Shaping a nanobody against a bacterial DNA repair protein

The target is a gammaproteobacterial protein from the DNA binding domain subfamily of 6-O-methylguanine DNA methyltransferases. The site spans two helices near its N terminus, the loop that follows them and part of the C-terminal tail.

The target sequence, which may be one domain of the protein: MVAVELKQMIWQIVALIPEGKVATYGQVAKLCGYPGYARYVGQTLKQLPKDTLLPWHRVINAKGKIAFPVNTQAFQSQAMRLHDEGVKVIAGSISLKQYAWDGIVSEP

The starting binder, a nanobody of 114 residues: DVQLQESGGGLVQAGGSLRLSCAASGSIDSFFMIGWWRQAPGKEREFVARIFKSESTRLADSVKGRFTISIDSAENTLALQMNRLKPEDTAVYYCFAIRSKLYWGQGTQVTVSS

Folding the sequences together gives this model.
Amino acid sequence: MVAVELKQMIWQIVALIPEGKVATYGQVAKLCGYPGYARYVGQTLKQLPKDTLLPWHRVINAKGKIAFPVNTQAFQSQAMRLHDEGVKVIAGSISLKQYAWDGIVSEP
Amino acid sequence: DVQLQESGGGLVQAGGSLRLSCAASGSIDSFFMIGWWRQAPGKEREFVARIFKSESTRLADSVKGRFTISIDSAENTLALQMNRLKPEDTAVYYCFAIRSKLYWGQGTQVTVSS
């Protein structure tokens, strides 16, 4: 019951991340009212179908990096989707200062 | 679009109480989420409390049992009742809301002296 409500919140918040912007797993969790649930956010996004329209690629880790290992297809897919939206990905890193979603941009 | 304005901040002694208000343009019931974050000097913004779909509430563990979040439908405002305040509650408190996008207020200062 709580898990269903939290997944719905995660989906709704991720859907609102604008094209060309990013948020961290921890920022999404905090917006849902569950600080410290960054891992749960990541797990929820991994469960999405491959044909999802949800912009999961706009969610990155707290270090400003794509969470997948560099040599994986998942990494390449996320990096390509971010590039297609004008987000510069350099060695797996994204500038949170430049690309972080409004109101959370000051978070390292 | 949506405008949020906080009020009710100020200076209070430790152990005291304050009530913050957030006035919203348009119906407050139209947001799927509305609530409060805070930012202490030199720290990141942290979650305080929110109401989801005008029903389900959640408070941060650090304020649970001391703070209460509520909607006043008659006044079309969001409120944060803060009791048993501690110096570590000192921060700028921001109202936030989510509907078509994420909205923030300008913030109101709360200072708790020891």

Numbering runs sequentially along each chain, without an antibody scheme. All structures and binding changes here are computed by a model, and none is measured.

At the start, the nanobody uses both its binding loops (CDR1, CDR2 and CDR3) and its framework. Each round changes two binder residues in the parent sequence, the best design so far, so an outcome belongs to the pair.

The first round puts tyrosine in place of both Arg50 in CDR2 and Leu102 in CDR3. Arg50 lies against target Met9 and hydrogen bonds to the backbone of target Cys32, while Leu102 rests on target Leu31 and Ile104. The pair is predicted to be harmful. No reliable pose emerges, perhaps because a rigid ring cannot reproduce arginine's flexible reach to the backbone.

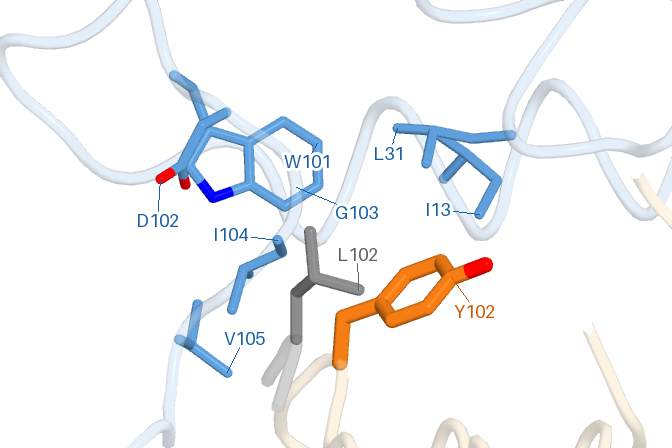
Tyrosine (orange) in place of binder Leu102 (gray), with target residues including Leu31, Trp101 and Ile104 in blue. These views use one predicted model apiece and draw its polar contacts as dashes; the text counts only contacts that most of the models share.

Next come methionine in place of Phe32, a CDR1 residue covering target Gln12 and Leu16, and alanine in place of Ser56, which hydrogen bonds from CDR2 to target Glu5. This variant underperforms badly in silico. Its placement is uncertain, but losing both a flat packing surface and a hydroxyl is a plausible cause.

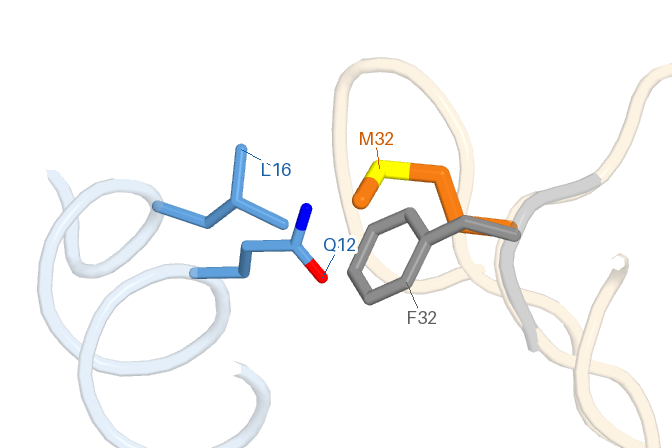
Methionine in place of Phe32, overlaid on the parent's pose beside target Gln12 and Leu16.

Round three tries histidine in place of Arg50, the partner of target Met9 and Cys32, and isoleucine in place of Leu102, beside target Leu31 and Ile104. The predicted harm is large, and no dependable complex results. Histidine may be too short to reach the target backbone.

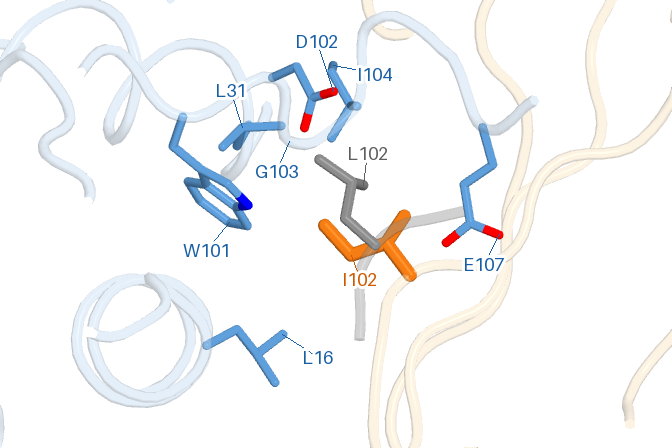
Isoleucine in place of Leu102, near target Leu31, Trp101 and Ile104.

Binder Arg58 lies along target Gly33 and Tyr34, bonding to the glycine's backbone, while binder Phe96 grazes target Leu31. With asparagine in place of Arg58 and tyrosine in place of Phe96, the design underperforms in silico. The pose is unresolved, though the shorter asparagine could plausibly lose hold of the target loop.

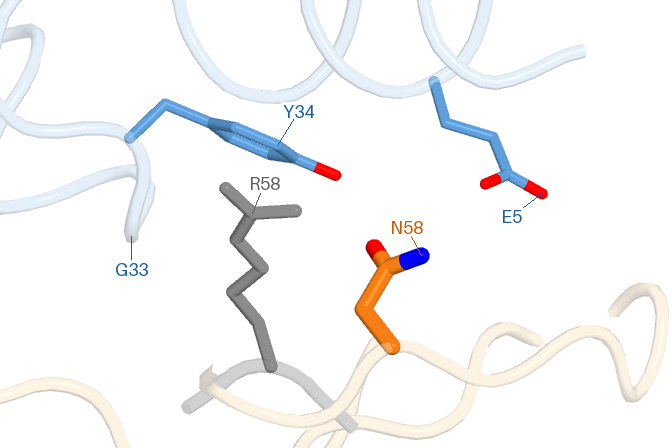
Asparagine in place of Arg58, with target Glu5, Gly33 and Tyr34.

Round five puts asparagine in place of Ser56, the partner of target Glu5, and leucine in place of Ile98, which brushes target Ile13, Leu16 and Leu31. Together they are predicted to be very harmful. Without a trustworthy pose, contacts cannot explain why such mild changes cost so much.

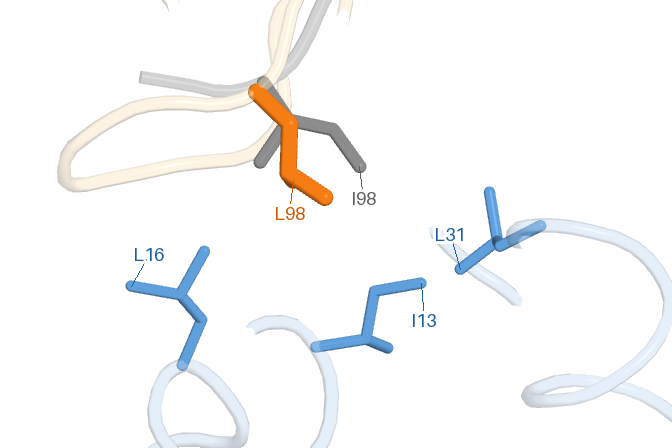
Leucine in place of Ile98, among target Ile13, Leu16 and Leu31.

Glycine in place of Ser56 comes with tyrosine in place of Leu102, at positions that meet target Glu5 and target Leu31 and Ile104, respectively. In silico, the variant underperforms by a wide margin and has no clear binding mode. Glycine has no side chain to offer the glutamate, which may contribute.

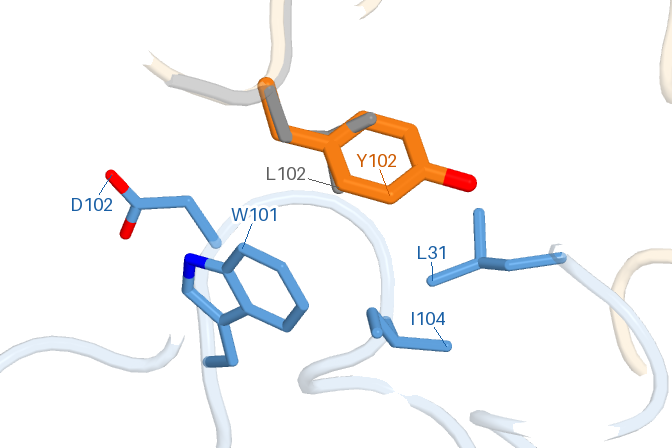
Tyrosine in place of Leu102, overlaid on the parent's pose near target Leu31, Trp101 and Ile104.

Round seven changes neighbors in CDR2, with tyrosine in place of Phe52 and glutamine in place of Lys53. The phenylalanine sits against target Glu5 and Met9, and the lysine skims target Gln8. This design strongly outperforms in silico and becomes the parent sequence. Tyr52 keeps the ring's contacts and adds packing and a hydrogen bond with target Gln12, which Gln53 only brushes. The hydroxyl is the likelier source of the gain, since it can pair with an amide while the ring stays packed.

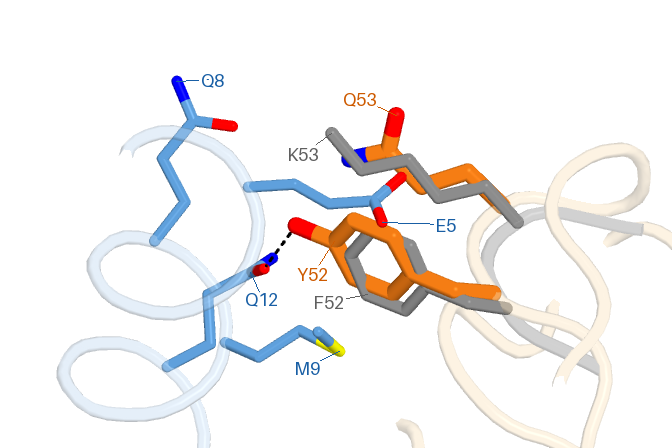
Tyrosine in place of Phe52 and glutamine in place of Lys53, with target Glu5, Gln8, Met9 and Gln12.

The new parent receives valine in place of Phe32, over target Gln12 and Leu16, and serine in place of Arg50, at target Met9 and Cys32. The combination is predicted to be severely harmful. The model cannot settle on a pose, and both smaller side chains probably leave gaps.

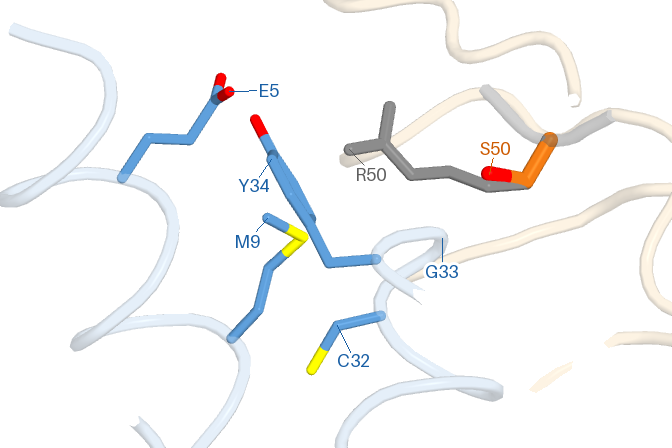
Serine in place of Arg50, overlaid on the parent's pose beside target Met9, Cys32 and Tyr34.

Round nine has tyrosine in place of Arg50 and arginine in place of Ser56, whose hydrogen bonds go to target Cys32 and Glu5, respectively. It underperforms heavily in silico, with no credible pose. Arginine could in principle pair with the glutamate, but it may not fit where serine does.

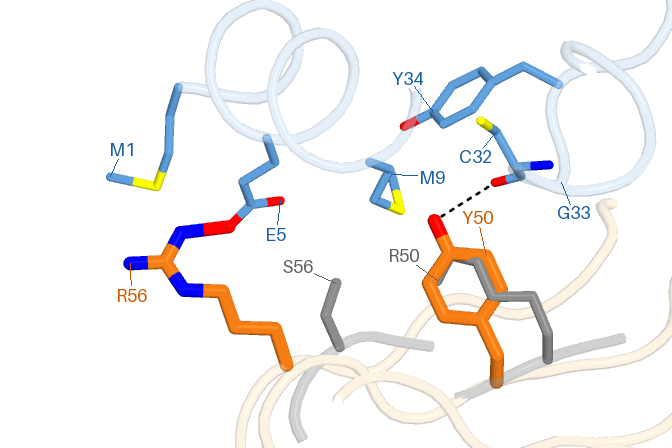
Tyrosine in place of Arg50 and arginine in place of Ser56, near target Glu5, Met9 and Cys32.

Binder Tyr52 meets target Glu5, Met9 and Gln12, and binder Leu102 now rests on target Leu31 and Trp101. Phenylalanine in place of Tyr52, with serine in place of Leu102, is predicted to do great harm. The geometry is uncertain, but the changes remove a bonding hydroxyl and offer a small polar group to a greasy patch, and either could matter.

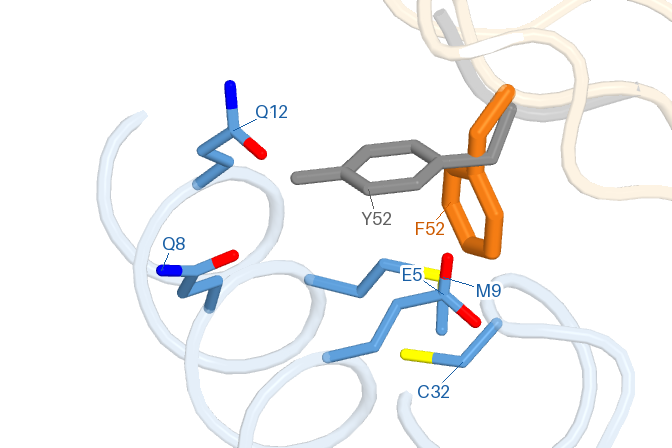
Phenylalanine in place of Tyr52, overlaid on the parent's pose with target Glu5, Met9 and Gln12.

Round eleven tries amides: glutamine in place of Arg50, which bonds to target Cys32, and asparagine in place of Ser56, which bonds to target Glu5. The result underperforms sharply in silico and cannot be placed reliably. Both newcomers can donate hydrogen bonds, suggesting that length, geometry or charge also counts.

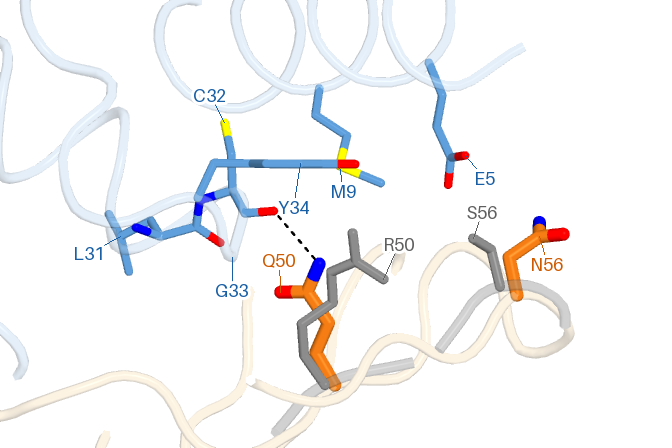
Glutamine in place of Arg50 and asparagine in place of Ser56, with target Glu5, Met9 and Cys32.

Alanine then goes in place of Phe32, against target Gln12 and Leu16, and valine in place of Arg50, against target Met9 and Cys32. Substantial harm is predicted, with no convincing complex. The likely reason is lost packing surface, along with valine's lack of a polar tip.

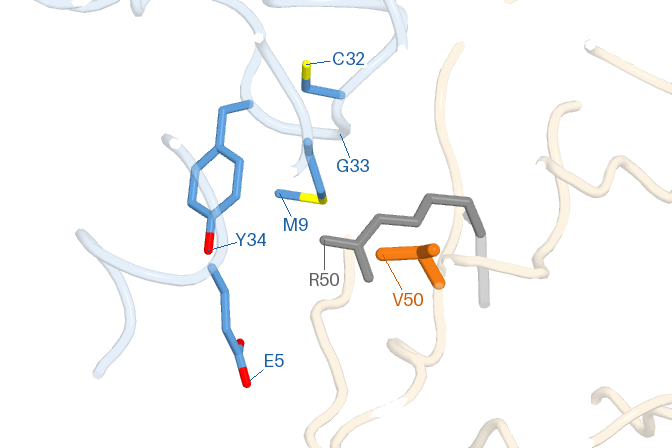
Valine in place of Arg50, near target Met9, Cys32 and Gly33.

Round thirteen moves to CDR3, with leucine in place of Phe96 and asparagine in place of Ser100. The old residues lightly touch target Leu31 and Leu16, respectively. The pair is predicted to be helpful, and both changes join the parent sequence. Their own contacts stay faint, but binder Ile98 now settles against target Ile13. The benefit may be indirect, coming from how the loop sits.

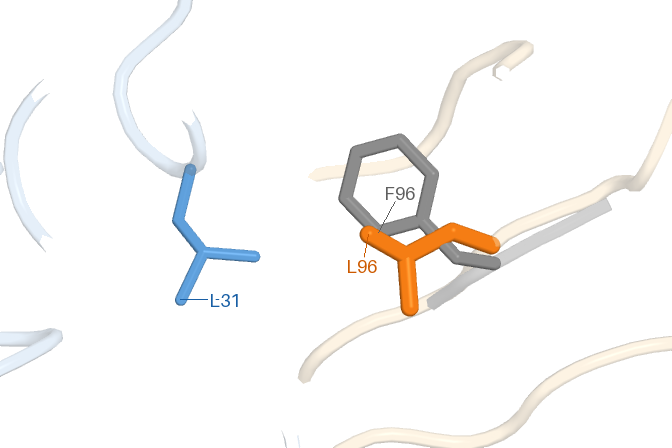
Leucine in place of Phe96, beside target Leu31.

Next are tyrosine in place of Phe32, which now covers target Gln12, Ile13 and Leu16, and arginine in place of Ser56, opposite target Glu5. The variant greatly underperforms in silico, leaving its pose in doubt. A hydroxyl may be unwelcome on that largely hydrophobic patch, or the arginine may crowd its neighbors.

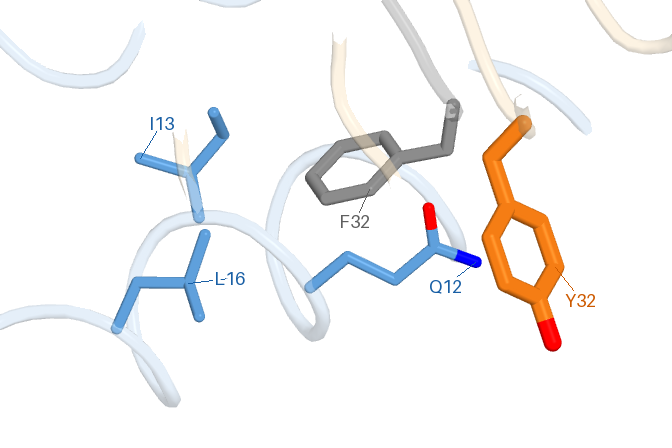
Tyrosine in place of Phe32, with target Gln12, Ile13 and Leu16.

Round fifteen puts leucine in place of Met33, which presses on target Met9, and phenylalanine in place of Tyr52, the partner of target Glu5, Met9 and Gln12. This is predicted to be highly harmful. Leu33 only grazes target Met9, Leu31 and Cys32, while Phe52 keeps target Glu5 and Met9 but loses Gln12. Looser packing by the branched leucine and the missing hydrogen bond could both contribute.

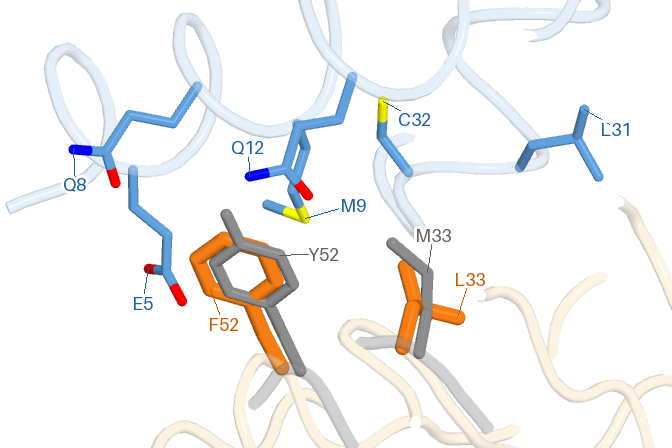
Phenylalanine in place of Tyr52 and leucine in place of Met33, around target Met9, Gln12 and Leu31.

Binder Ser54 has no consistent target contact, while binder Leu102 lies against target Leu31, Trp101 and Gly103. With glycine in place of Ser54 and isoleucine in place of Leu102, the design outperforms in silico and becomes the parent sequence. Ile102 keeps those partners and adds target Ile104, so its branching may suit the tail better, though glycine could also relax CDR2. In hindsight, histidine looks the likelier problem in round three.

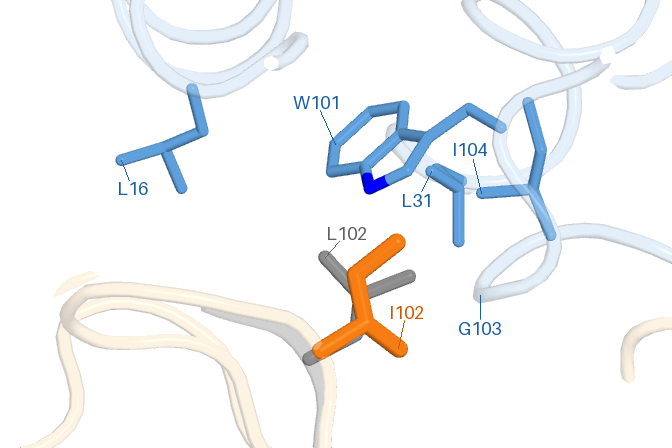
Isoleucine in place of Leu102, among target Leu31, Trp101, Gly103 and Ile104.

Round seventeen brings aspartate in place of Tyr52, at target Glu5, Met9 and Gln12, and leucine in place of Arg99, which skims target Leu16. The predicted harm is severe, and no firm pose is found. Aspartate gives up the ring and may be repelled by the target's Glu5.

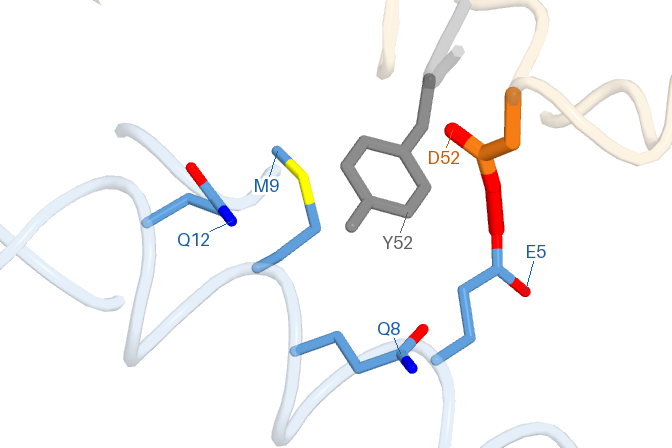
Aspartate in place of Tyr52, near target Glu5, Met9 and Gln12.

Histidine in place of Tyr52, facing those same helix residues, is paired with phenylalanine in place of Leu96, which brushes target Leu31. In silico, this underperforms by a large margin. His52 hydrogen bonds to target Glu5 and Gln12 and lies against Glu5 and Met9, but lacks tyrosine's packing on Gln12. Phe96 has no steady partner, and binder Trp104 loses its bond to the backbone of target Gly103. The added polar contact apparently cannot offset these losses.

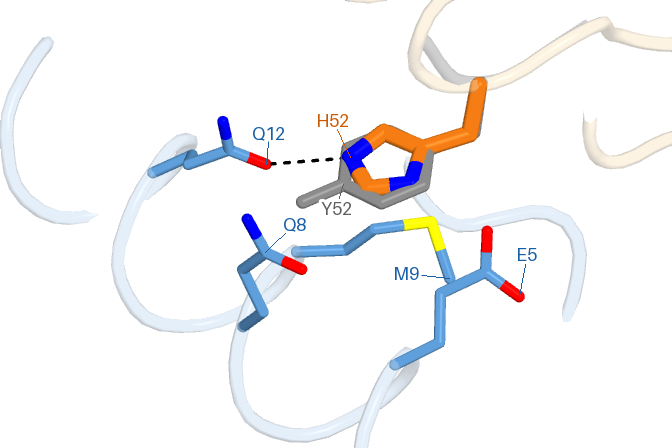
Histidine in place of Tyr52, with target Glu5, Gln8, Met9 and Gln12.

Round nineteen tries phenylalanine in place of Tyr52, bonded to target Gln12, and leucine in place of Ile102, set against target Leu31, Trp101, Gly103 and Ile104. The pair is predicted to be very harmful. Phe52 retains the packing without the hydrogen bond, and Leu102 holds only target Leu31 and Trp101. Binder Trp37 and Arg58 also lose their packing on target Lys30 and Gly33, respectively, suggesting a wider loosening.

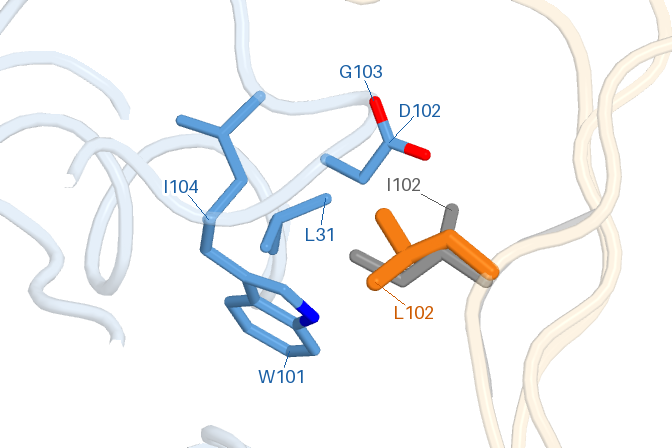
Leucine in place of Ile102, near target Leu31, Trp101, Gly103 and Ile104.

The best design comes from round sixteen and far outperforms the start in silico. It carries Tyr52, Gln53, Gly54, Leu96, Asn100 and Ile102.

Its sequence: DVQLQESGGGLVQAGGSLRLSCAASGSIDSFFMIGWWRQAPGKEREFVARIYQGESTRLADSVKGRFTISIDSAENTLALQMNRLKPEDTAVYYCLAIRNKIYWGQGTQVTVSS

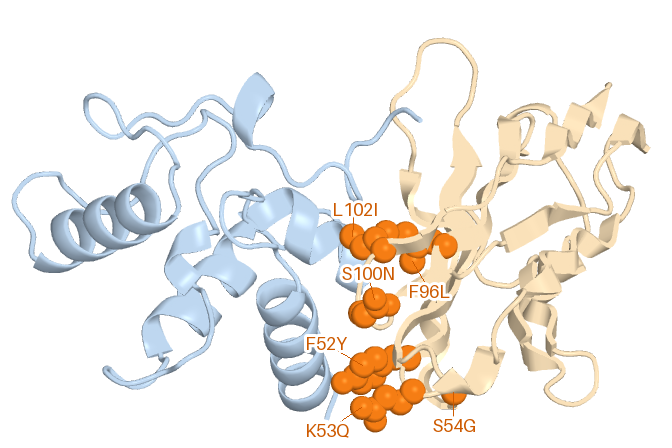
The final complex, with the target pale blue, the binder pale orange and side chains that differ from the start as orange spheres.

Along the target's first helix, the predictions favor rings and well-placed hydrogen bonds: binder Tyr52 across target Glu5, Met9 and Gln12, binder Phe32 over target Gln12, Ile13 and Leu16, a flexible Met33 on target Met9, and a small Ser56 bonding to target Glu5. They favor long arginines at binder positions 50 and 58 to reach the backbone of target Cys32 and Gly33, and a branched, hydrophobic isoleucine at 102 between target Leu31 and the tail. The framework, never varied here, completes the modelled interface, with Trp37 on target Lys30 and Leu31, Glu44 in a salt bridge with target Lys30, Phe47 on target Gly33 and Pro35, and Trp104 bonded to target Gly103.

Because the changes come in pairs, each single preference is an inference. Still, every variant that replaces binder Phe32, Arg50, Tyr52 or Ser56 underperforms in silico. The predictions favor keeping those side chains, avoiding both smaller residues and close look-alikes there, and adding contacts in ways that preserve the existing packing.